# Designing a minibinder for an archaeal Sm-like protein

How do you cover a protein surface where greasy side chains lie right beside charged ones? A partner has to bury the hydrocarbon while leaving each charge with water or a suitable polar neighbour. That is the problem posed by the strands and loops of our target, a putative snRNP Sm-like protein from Archaea. All structures and binding effects here are computed, and would need experiments to confirm them.

The target sequence: MHSTMKPLEVIHSSMEKRVLVELKGGREYRGILEGYDHPHLNLILKNAEEYVNGEKKREIEKVIVRGDNIIYISP

The starting minibinder, 83 residues long: DEELRRFLEGIYKELSKYALRVEIDIFILEGLLNVDIIIDVDKNKFDEISKKIVPIVLEFFADYPPTDAIIPAIFQKMDPADQ

Computed backbone of the complex, before any changes:
């Protein structure tokens, strides 16, 4: 029964899968989740695409996203 | 500020042992402080080097003061203009 997975469990299950990470101010990263830390949930994304206000700006081999700035993570 | 500069100088020196060229660009975009670490190495070397460096960068910036959000990004780039 997994109807109420905890946020950390959702992130852990997304390891090596493509995720969308939304930050404050309309900034998004779409990439493969390579790692995370606990308890802050800072993320490492590989082969990421950076979007600012809906426009793709650049591709980044590895980006570190601070958990404090994350609004939303979509597996 | 001074701690960030020293950290980045250390990263620059370490990466320069393996890369043809290393650039570190710091700028603000959309209220976020961006730290771009650009490494001019072959693809296979990049994977090897990034496995060593990314955990160090994550650990430093994970505890960095949260007053401004910081986005460290690591790029593999071979610059054709320098060939």
């Amino acid at each position: 029964m997994h109807s109420t997975m905890k946020p950390l469990e959702v992130i852990h299950s997304s390891m090596e899968k493509r995720v969308l990470v939304e930050l404050k101010g309309g900034r998004e990263y779409r990439g493969i989740l390579e790692g995370y830390d606990h308890p802050h949930l800072n993320l490492i994304l590989k082969n990421a695409e950076e979007y600012v206000n809906g426009e793709k700006k650049r591709e980044i081999e590895k980006v570190i996203v601070r958990g404090d700035n994350i609004i939303y993570i979509s597996p | 500020d001074e701690e960030l500069r020293r950290f980045l100088e250390g990263i620059y020196k370490e990466l320069s042992k393996y890369a043809l060229r290393v650039e570190i660009d710091i700028f603000i975009l959309e209220g976020l402080l961006n730290v771009d670490i650009i490494i001019d190495v072959d693809k296979n070397k990049f994977d090897e080097i990034s496995k060593k460096i990314v955990p160090i960068v994550l650990e430093f910036f994970a505890d960095y003061p949260p007053t401004d959000a910081i986005i460290p990004a690591i790029f593999q780039k071979m610059d054709p203009a320098d060939q």

At the outset, the binder's second helix lays Val54, Val57 and Leu58 across target Ile44 and Ile64. On its second strand, Asn34 hydrogen-bonds to target Arg27, and Asp36 forms a salt bridge with target Arg58. We compare each variant with its parent, the best design so far.

## Asp36→Glu/Pro66→Asn/Ile70→Val

With Asp36→Glu/Pro66→Asn/Ile70→Val, the design ranks higher. The longer Glu36 keeps the salt bridge to target Arg58. In the binder's loop, Asn66 stays peripheral, while Val70 settles against target Asn69, which isoleucine only grazed. Binder Gln76 also gains hydrogen bonds to the target backbone. We cannot divide the credit, and all three changes carry forward.

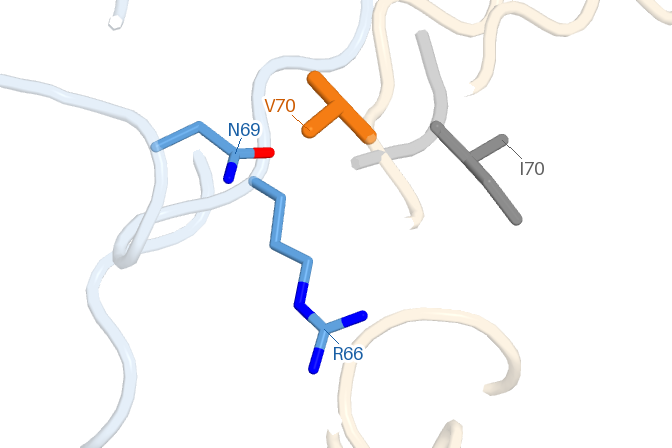
Ile70→Val near target Arg66 and Asn69, with the old side chain gray, the new one orange and target residues blue. These views use one predicted model apiece and draw its polar contacts as dashes; some don't hold up in repeat predictions, and the text doesn't count them.

## Thr67→Pro

Predicted binding is essentially unchanged by Thr67→Pro. This loop threonine has no steady partner, whereas proline rests on target Asp68 and makes a backbone hydrogen bond to target Asn69. The added contacts bring no clear advantage, so the parent stays.

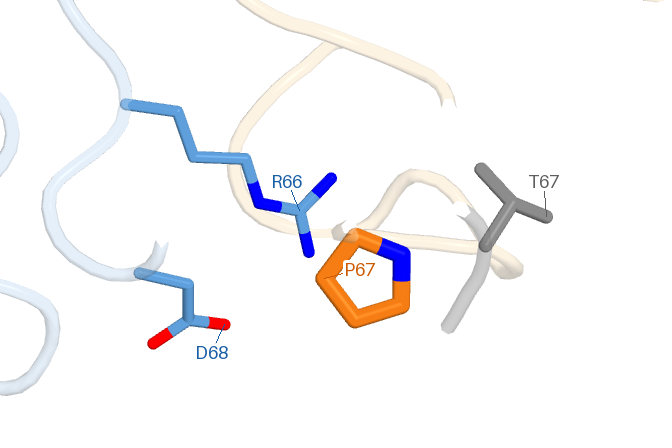
Thr67→Pro beside target Arg66 and Asp68.

## Val54→Trp/Val57→Leu/Ala62→Ser

The variant Val54→Trp/Val57→Leu/Ala62→Ser ranks lower and cannot be placed reliably on the target. In the parent, both helix valines touch target Ile64, while Ala62 sits at the rim. The larger side chains may crowd a close fit, though the serine could also contribute.

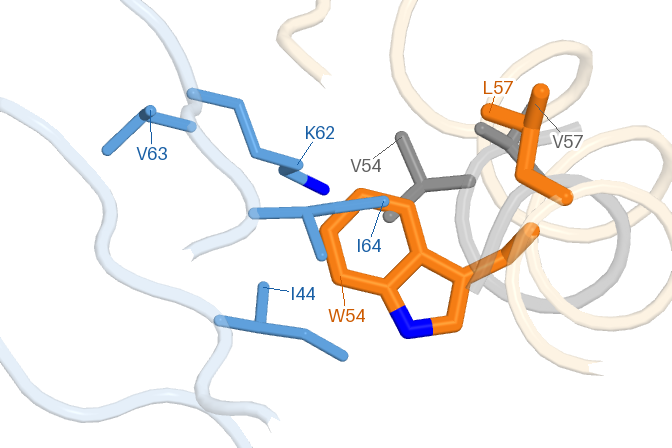
Val54→Trp/Val57→Leu with target Ile44, Lys62, Val63 and Ile64.

## Val57→Asp/Phe75→Arg

Val57→Asp/Phe75→Arg makes the modelled interaction far weaker, leaving no dependable bound arrangement. Both original residues lean on target Ile64, one from the second helix and one from the third strand. Burying charges against that isoleucine would probably cost them their water with little in return.

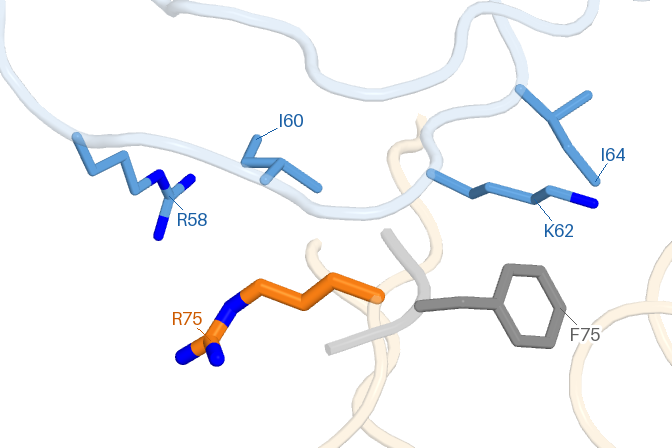
Phe75→Arg among target Arg58, Ile60, Lys62 and Ile64.

## Phe46→Asn/Val57→Thr/Ala73→Ile

Phe46→Asn/Val57→Thr/Ala73→Ile ranks about level with the parent and is not kept. Asn46 loosens the contact with target Glu61, while Thr57, shaped like valine, still meets target Ile64. The binder shifts, and its residue 73 switches backbone partner from target Ile64 to Lys62. A new salt bridge from binder Asp47 to that lysine may help offset lost packing.

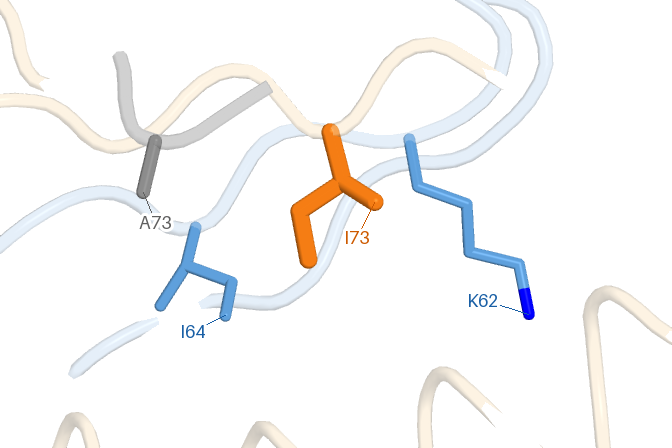
Ala73→Ile near target Lys62 and Ile64, with the old binder superimposed on the new pose.

## Phe61→Met

After Phe61→Met, the modelled interaction is about as strong as before. The flexible methionine fits against target Asn42, Ile64 and Arg66, where the ring only brushed the arginine. However, binder Leu58 loses touch with target Ile44 and Ile64. It looks like an even trade, and phenylalanine stays.

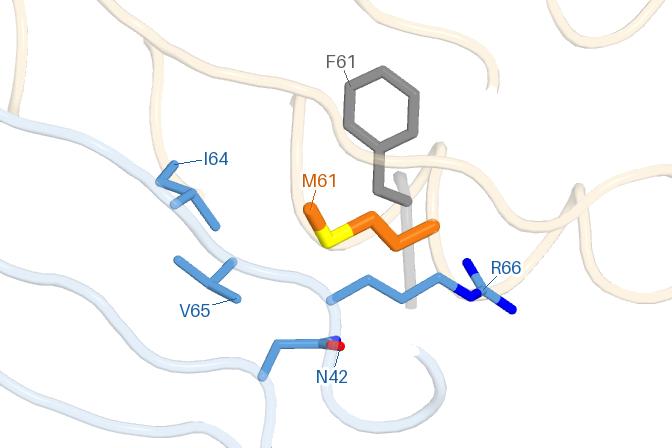
Phe61→Met with target Asn42, Ile64, Val65 and Arg66.

## Leu29→Met/Leu58→Lys/Ala73→Glu

Predicted binding is greatly reduced by Leu29→Met/Leu58→Lys/Ala73→Glu, and no trustworthy complex emerges. In the parent, Leu29 is marginal, but Leu58 covers target Ile44 and Ile64, and Ala73 also lies against the latter. Introducing charges on that nonpolar patch is the likeliest cause.

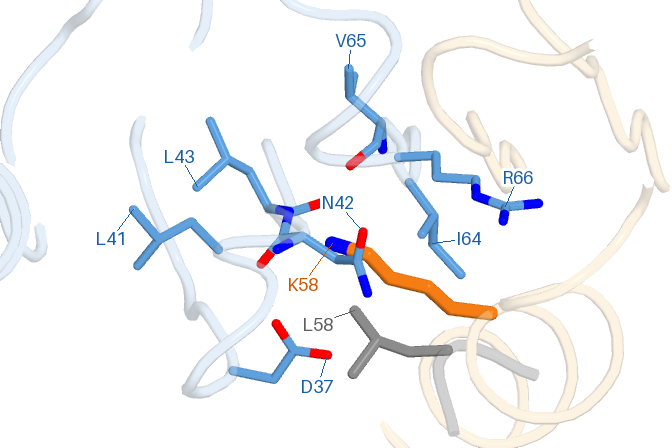
Leu58→Lys near target Asp37, Asn42 and Ile64, with the variant overlaid on the earlier design's pose.

## Leu58→Lys/Phe75→Leu

The pair Leu58→Lys/Phe75→Leu ranks far lower, again with an uncertain placement. Both parent side chains help cover target Ile64. Lysine brings a charge there, and leucine offers less surface than a ring. Lys58 is shared with the previous variant, which makes it a suspect, but neither variant isolates it.

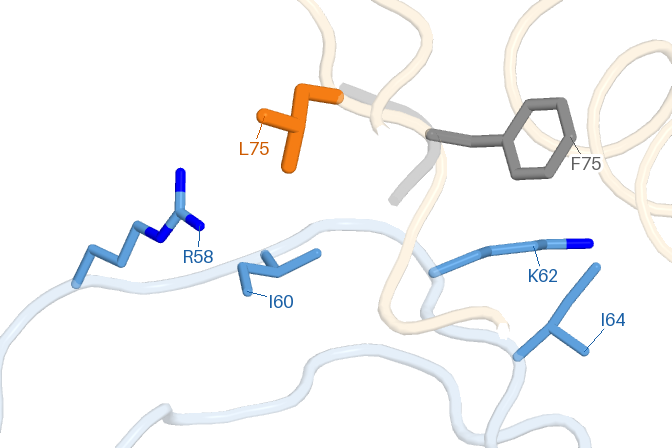
Phe75→Leu near target Arg58, Ile60, Lys62 and Ile64, with the variant overlaid on the earlier design's pose.

## Tyr64→Leu/Asn66→Lys/Phe75→Ile

The modelled interaction gets weaker with Tyr64→Leu/Asn66→Lys/Phe75→Ile. Binder Leu64 preserves the backbone hydrogen bond to target Arg66, and binder Lys66 remains peripheral. The clearest difference is at Ile75, which loses both the backbone pairing with target Lys62 and the contact with target Ile64. Its branched shape may fit this spot poorly.

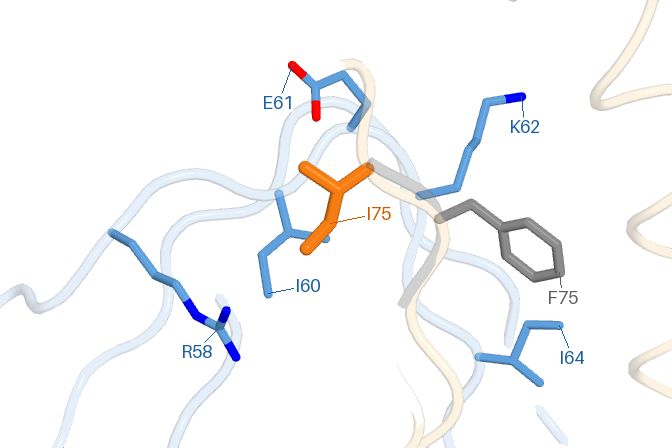
Phe75→Ile beside target Ile60, Glu61, Lys62 and Ile64.

## Ser50→Tyr/Ala62→Tyr

Ser50→Tyr/Ala62→Tyr leaves the ranking about where it was. Tyr50 exchanges serine's hydrogen bond to target Lys62 for one to target Glu34, and Tyr62 reaches target Asp37 and His40. Meanwhile, binder Leu58 comes away from target Ile44 and Ile64. Gains at the rim seem to cancel losses at the centre, and the parent stands.

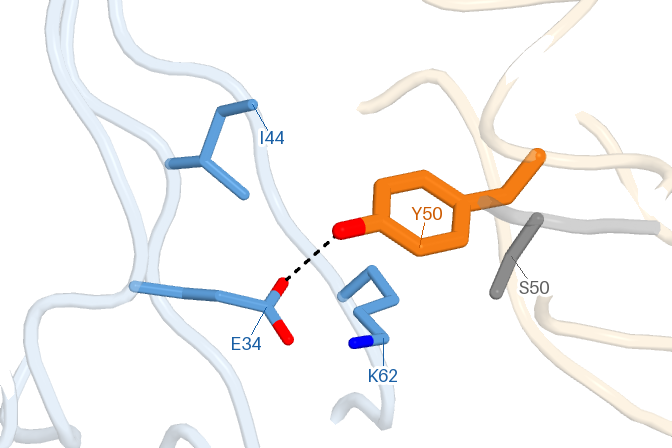
Ser50→Tyr with target Glu34, Ile44 and Lys62.

## Ala73→Val

The single change Ala73→Val ranks far higher and gives us a new parent. The backbone pairing with target Ile64 persists. Elsewhere, binder Glu30 and Leu32 engage target Arg27, although the helix gives up some hydrophobic contact. Valine favors strands and may steady this one. Yet isoleucine does too, and it brought no gain alongside other changes, so the explanation is tentative.

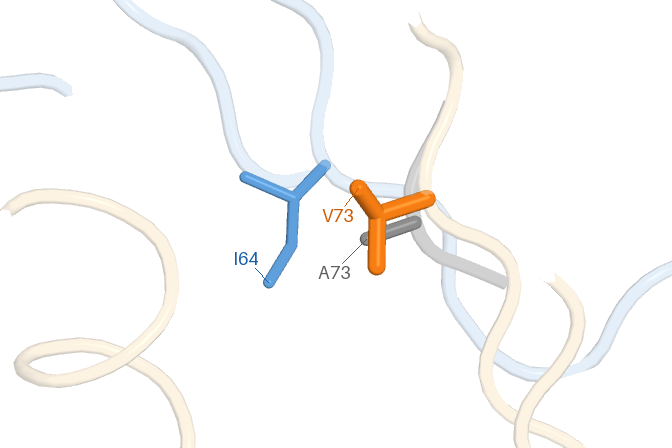
Ala73→Val opposite target Ile64.

## Glu36→Asp/Val41→Ile/Val73→Ala

With Glu36→Asp/Val41→Ile/Val73→Ala, predicted binding is sharply reduced. Asp36 still pairs with target Arg58 and adds target Arg27, but lies near the like charge of target Glu50. Binder residue 41 has no steady contact in either form. The binder shifts and Ala73 loses the backbone bond to target Ile64, a plausible source of the decline.

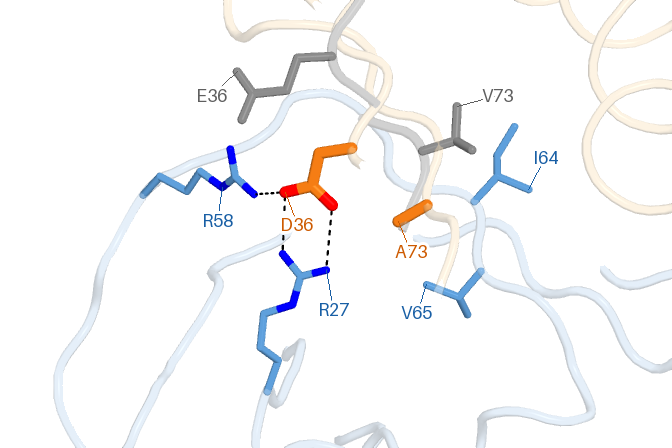
Val73→Ala/Glu36→Asp with target Arg27, Arg58, Ile64 and Val65.

## Thr67→Pro

On the present parent, Thr67→Pro ranks far lower. Threonine skims target Arg66, Asp68 and Asn69, whereas proline holds no steady contact, and binder Glu30 and Leu32 let go of target Arg27. This same change was neutral earlier, so the cost of a stiffer loop appears to depend on the neighbouring strand.

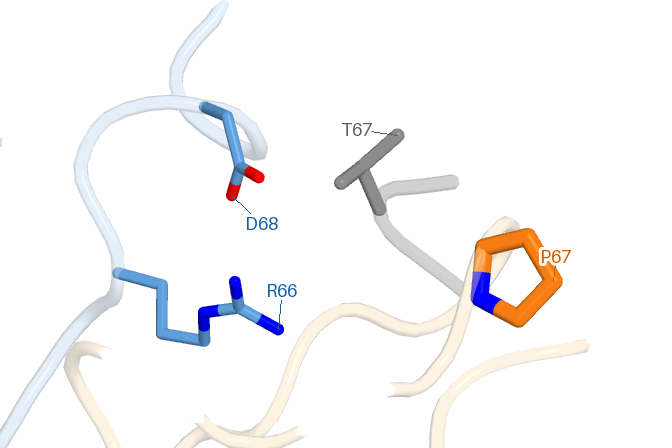
Thr67→Pro near target Arg66 and Asp68.

## Ala69→Pro/Val73→Ala

The modelled interaction becomes much weaker with Ala69→Pro/Val73→Ala. Proline, which has no amide hydrogen, keeps a backbone bond to target Arg66 but loses alanine's bond to target Asn69. The binder moves, and its residue 73 no longer pairs with target Ile64. Either change could be disturbing the alignment of loop and strand.

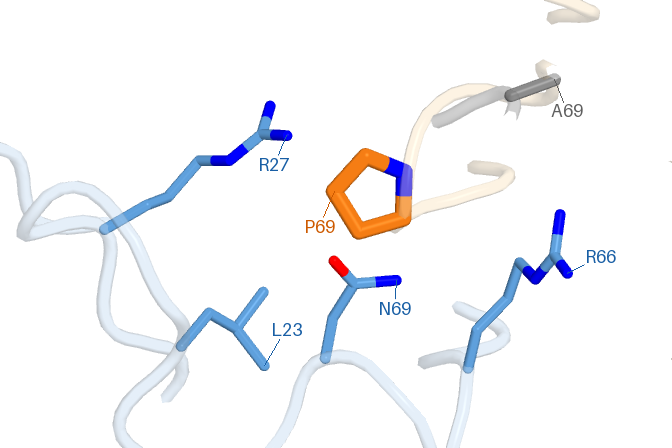
Ala69→Pro near target Leu23, Arg27, Arg66 and Asn69, with the old binder superimposed on the new pose.

## Glu59→Lys/Val73→Ala

Predicted binding is improved by Glu59→Lys/Val73→Ala, and this becomes the parent. Here Ala73 retains the backbone bond to target Ile64, so valine is not required for it. The variant differs from the earlier Ala73 parent only by Lys59, which points to that lysine as the helpful change. Neither glutamate nor lysine at this helix position steadily touches the target, so direct contacts do not explain the gain.

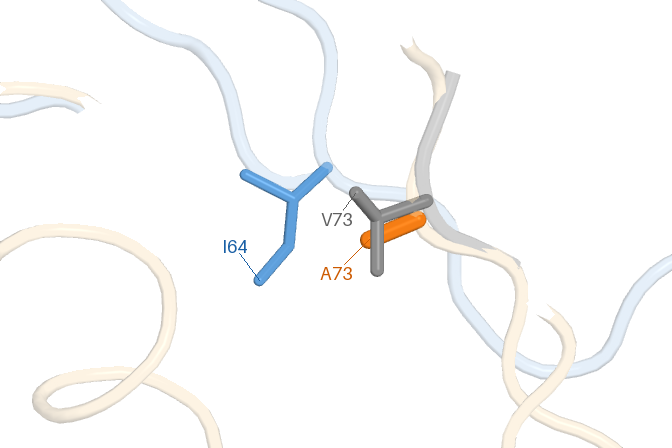
Val73→Ala opposite target Ile64.

## Phe61→Lys/Phe75→Asp

Phe61→Lys/Phe75→Asp ranks far below the parent, and its position on the target is unresolved. The parent's Phe61 lies against target Ile64 and Arg66, and its Phe75 against target Lys62 and Ile64. Charged replacements presumably uncover the isoleucine, and Lys61 may also be repelled by the arginine.

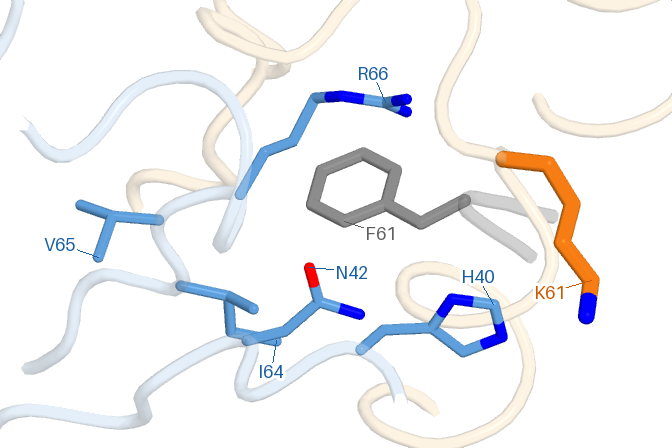
Phe61→Lys near target Asn42, Ile64 and Arg66, with the variant overlaid on the earlier design's pose.

## Leu32→Met/Phe61→Tyr/Ala73→Arg

Leu32→Met/Phe61→Tyr/Ala73→Arg greatly reduces predicted binding. Met32 stays on target Lys24, and Tyr61 keeps the ring's contacts while adding a hydrogen bond to the backbone of target Ile64. Arg73, however, loses alanine's backbone pairing with that residue. A long, charged side chain probably fits badly where the strands meet.

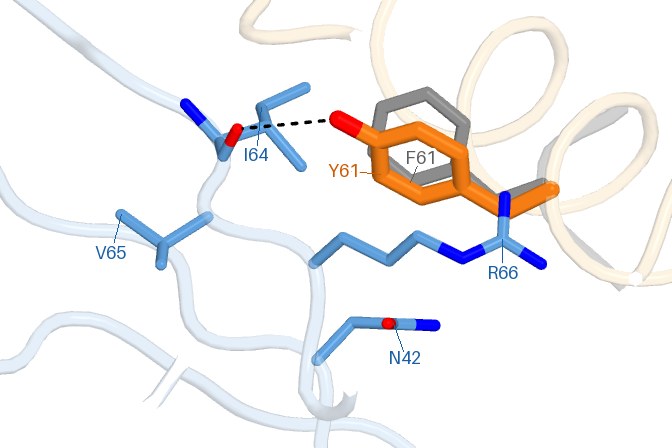
Phe61→Tyr with target Asn42, Ile64, Val65 and Arg66.

## Phe27→Asp/Leu29→Ser/Val54→Tyr

For Phe27→Asp/Leu29→Ser/Val54→Tyr, the modelled interaction is far weaker. Tyr54 maintains valine's hydrophobic contacts and adds hydrogen bonds to target Glu34 and Lys62. But binder residues 27 and 29 lose their light contacts, and binder Glu30, Leu32 and Asn34 lose their hold on target Gly25, Lys24 and Arg27, respectively. The original hydrophobic residues may support that flank of the binder.

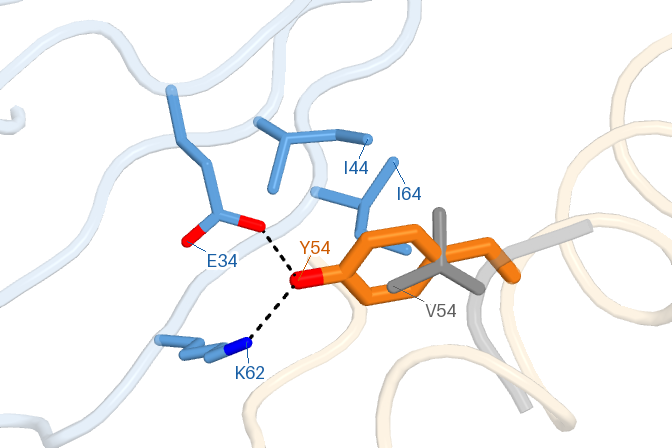
Val54→Tyr among target Glu34, Ile44, Lys62 and Ile64.

## Glu36→Asp/Asn66→Pro

Glu36→Asp/Asn66→Pro, which restores two starting residues, ranks far lower. The parent's Glu36 bridges target Arg27 and Arg58, while the shorter aspartate here reaches only Arg58. Pro66 gains contact with target Asp68 but may constrain the loop. Aspartate did reach both arginines in an earlier, shifted complex, so length alone is unlikely to be the whole story.

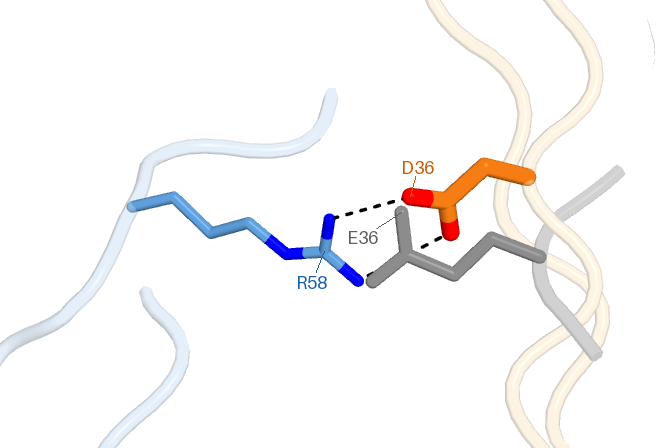
Glu36→Asp beside target Arg58, with the old binder superimposed on the new pose.

## Asp36→Glu/Glu59→Lys/Pro66→Asn/Ile70→Val

The best design overall comes from the Glu59→Lys/Val73→Ala variant. Its net changes are Asp36→Glu/Glu59→Lys/Pro66→Asn/Ile70→Val. It ranks far higher than the start, and its interface is predicted with confidence.

Its sequence: DEELRRFLEGIYKELSKYALRVEIDIFILEGLLNVEIIIDVDKNKFDEISKKIVPIVLKFFADYPNTDAVIPAIFQKMDPADQ

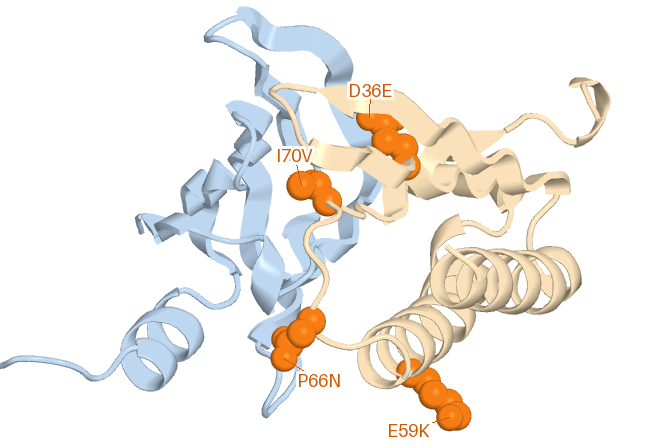
The whole final complex, with the target pale blue, the binder pale orange and side chains that differ from the start as orange spheres.

## What this target wants from a binder

The predictions favor a nonpolar cover over target Ile44, Ile64 and their neighbours, supplied by binder Val54, Val57, Leu58, Phe61 and Phe75. There is some latitude among uncharged residues: methionine serves at binder position 61, and threonine at 57 is tolerated in combination.

They also favor backbone pairing, from binder residues 73 and 75 to target Ile64 and Lys62. The highest-ranking designs have a small alanine or valine at 73 and phenylalanine at 75. Around this core, they carry Glu36 facing the target's arginines, with Asn66 and Val70 in the loop, although those three are never tested singly. Binder Lys59 is favored without any steady contact.

What the predictions argue against most consistently is charge in the hydrophobic centre: every variant with a charged residue at binder position 57, 58, 61, 73 or 75 ranks far lower. Be wary, too, of large aromatics at 54, polar replacements at 27 and 29, and added prolines at 66, 67 or 69, remembering that most of these come with other changes. On this surface, a new hydrogen bond at the rim has to be weighed against whatever packing or strand pairing is lost with it.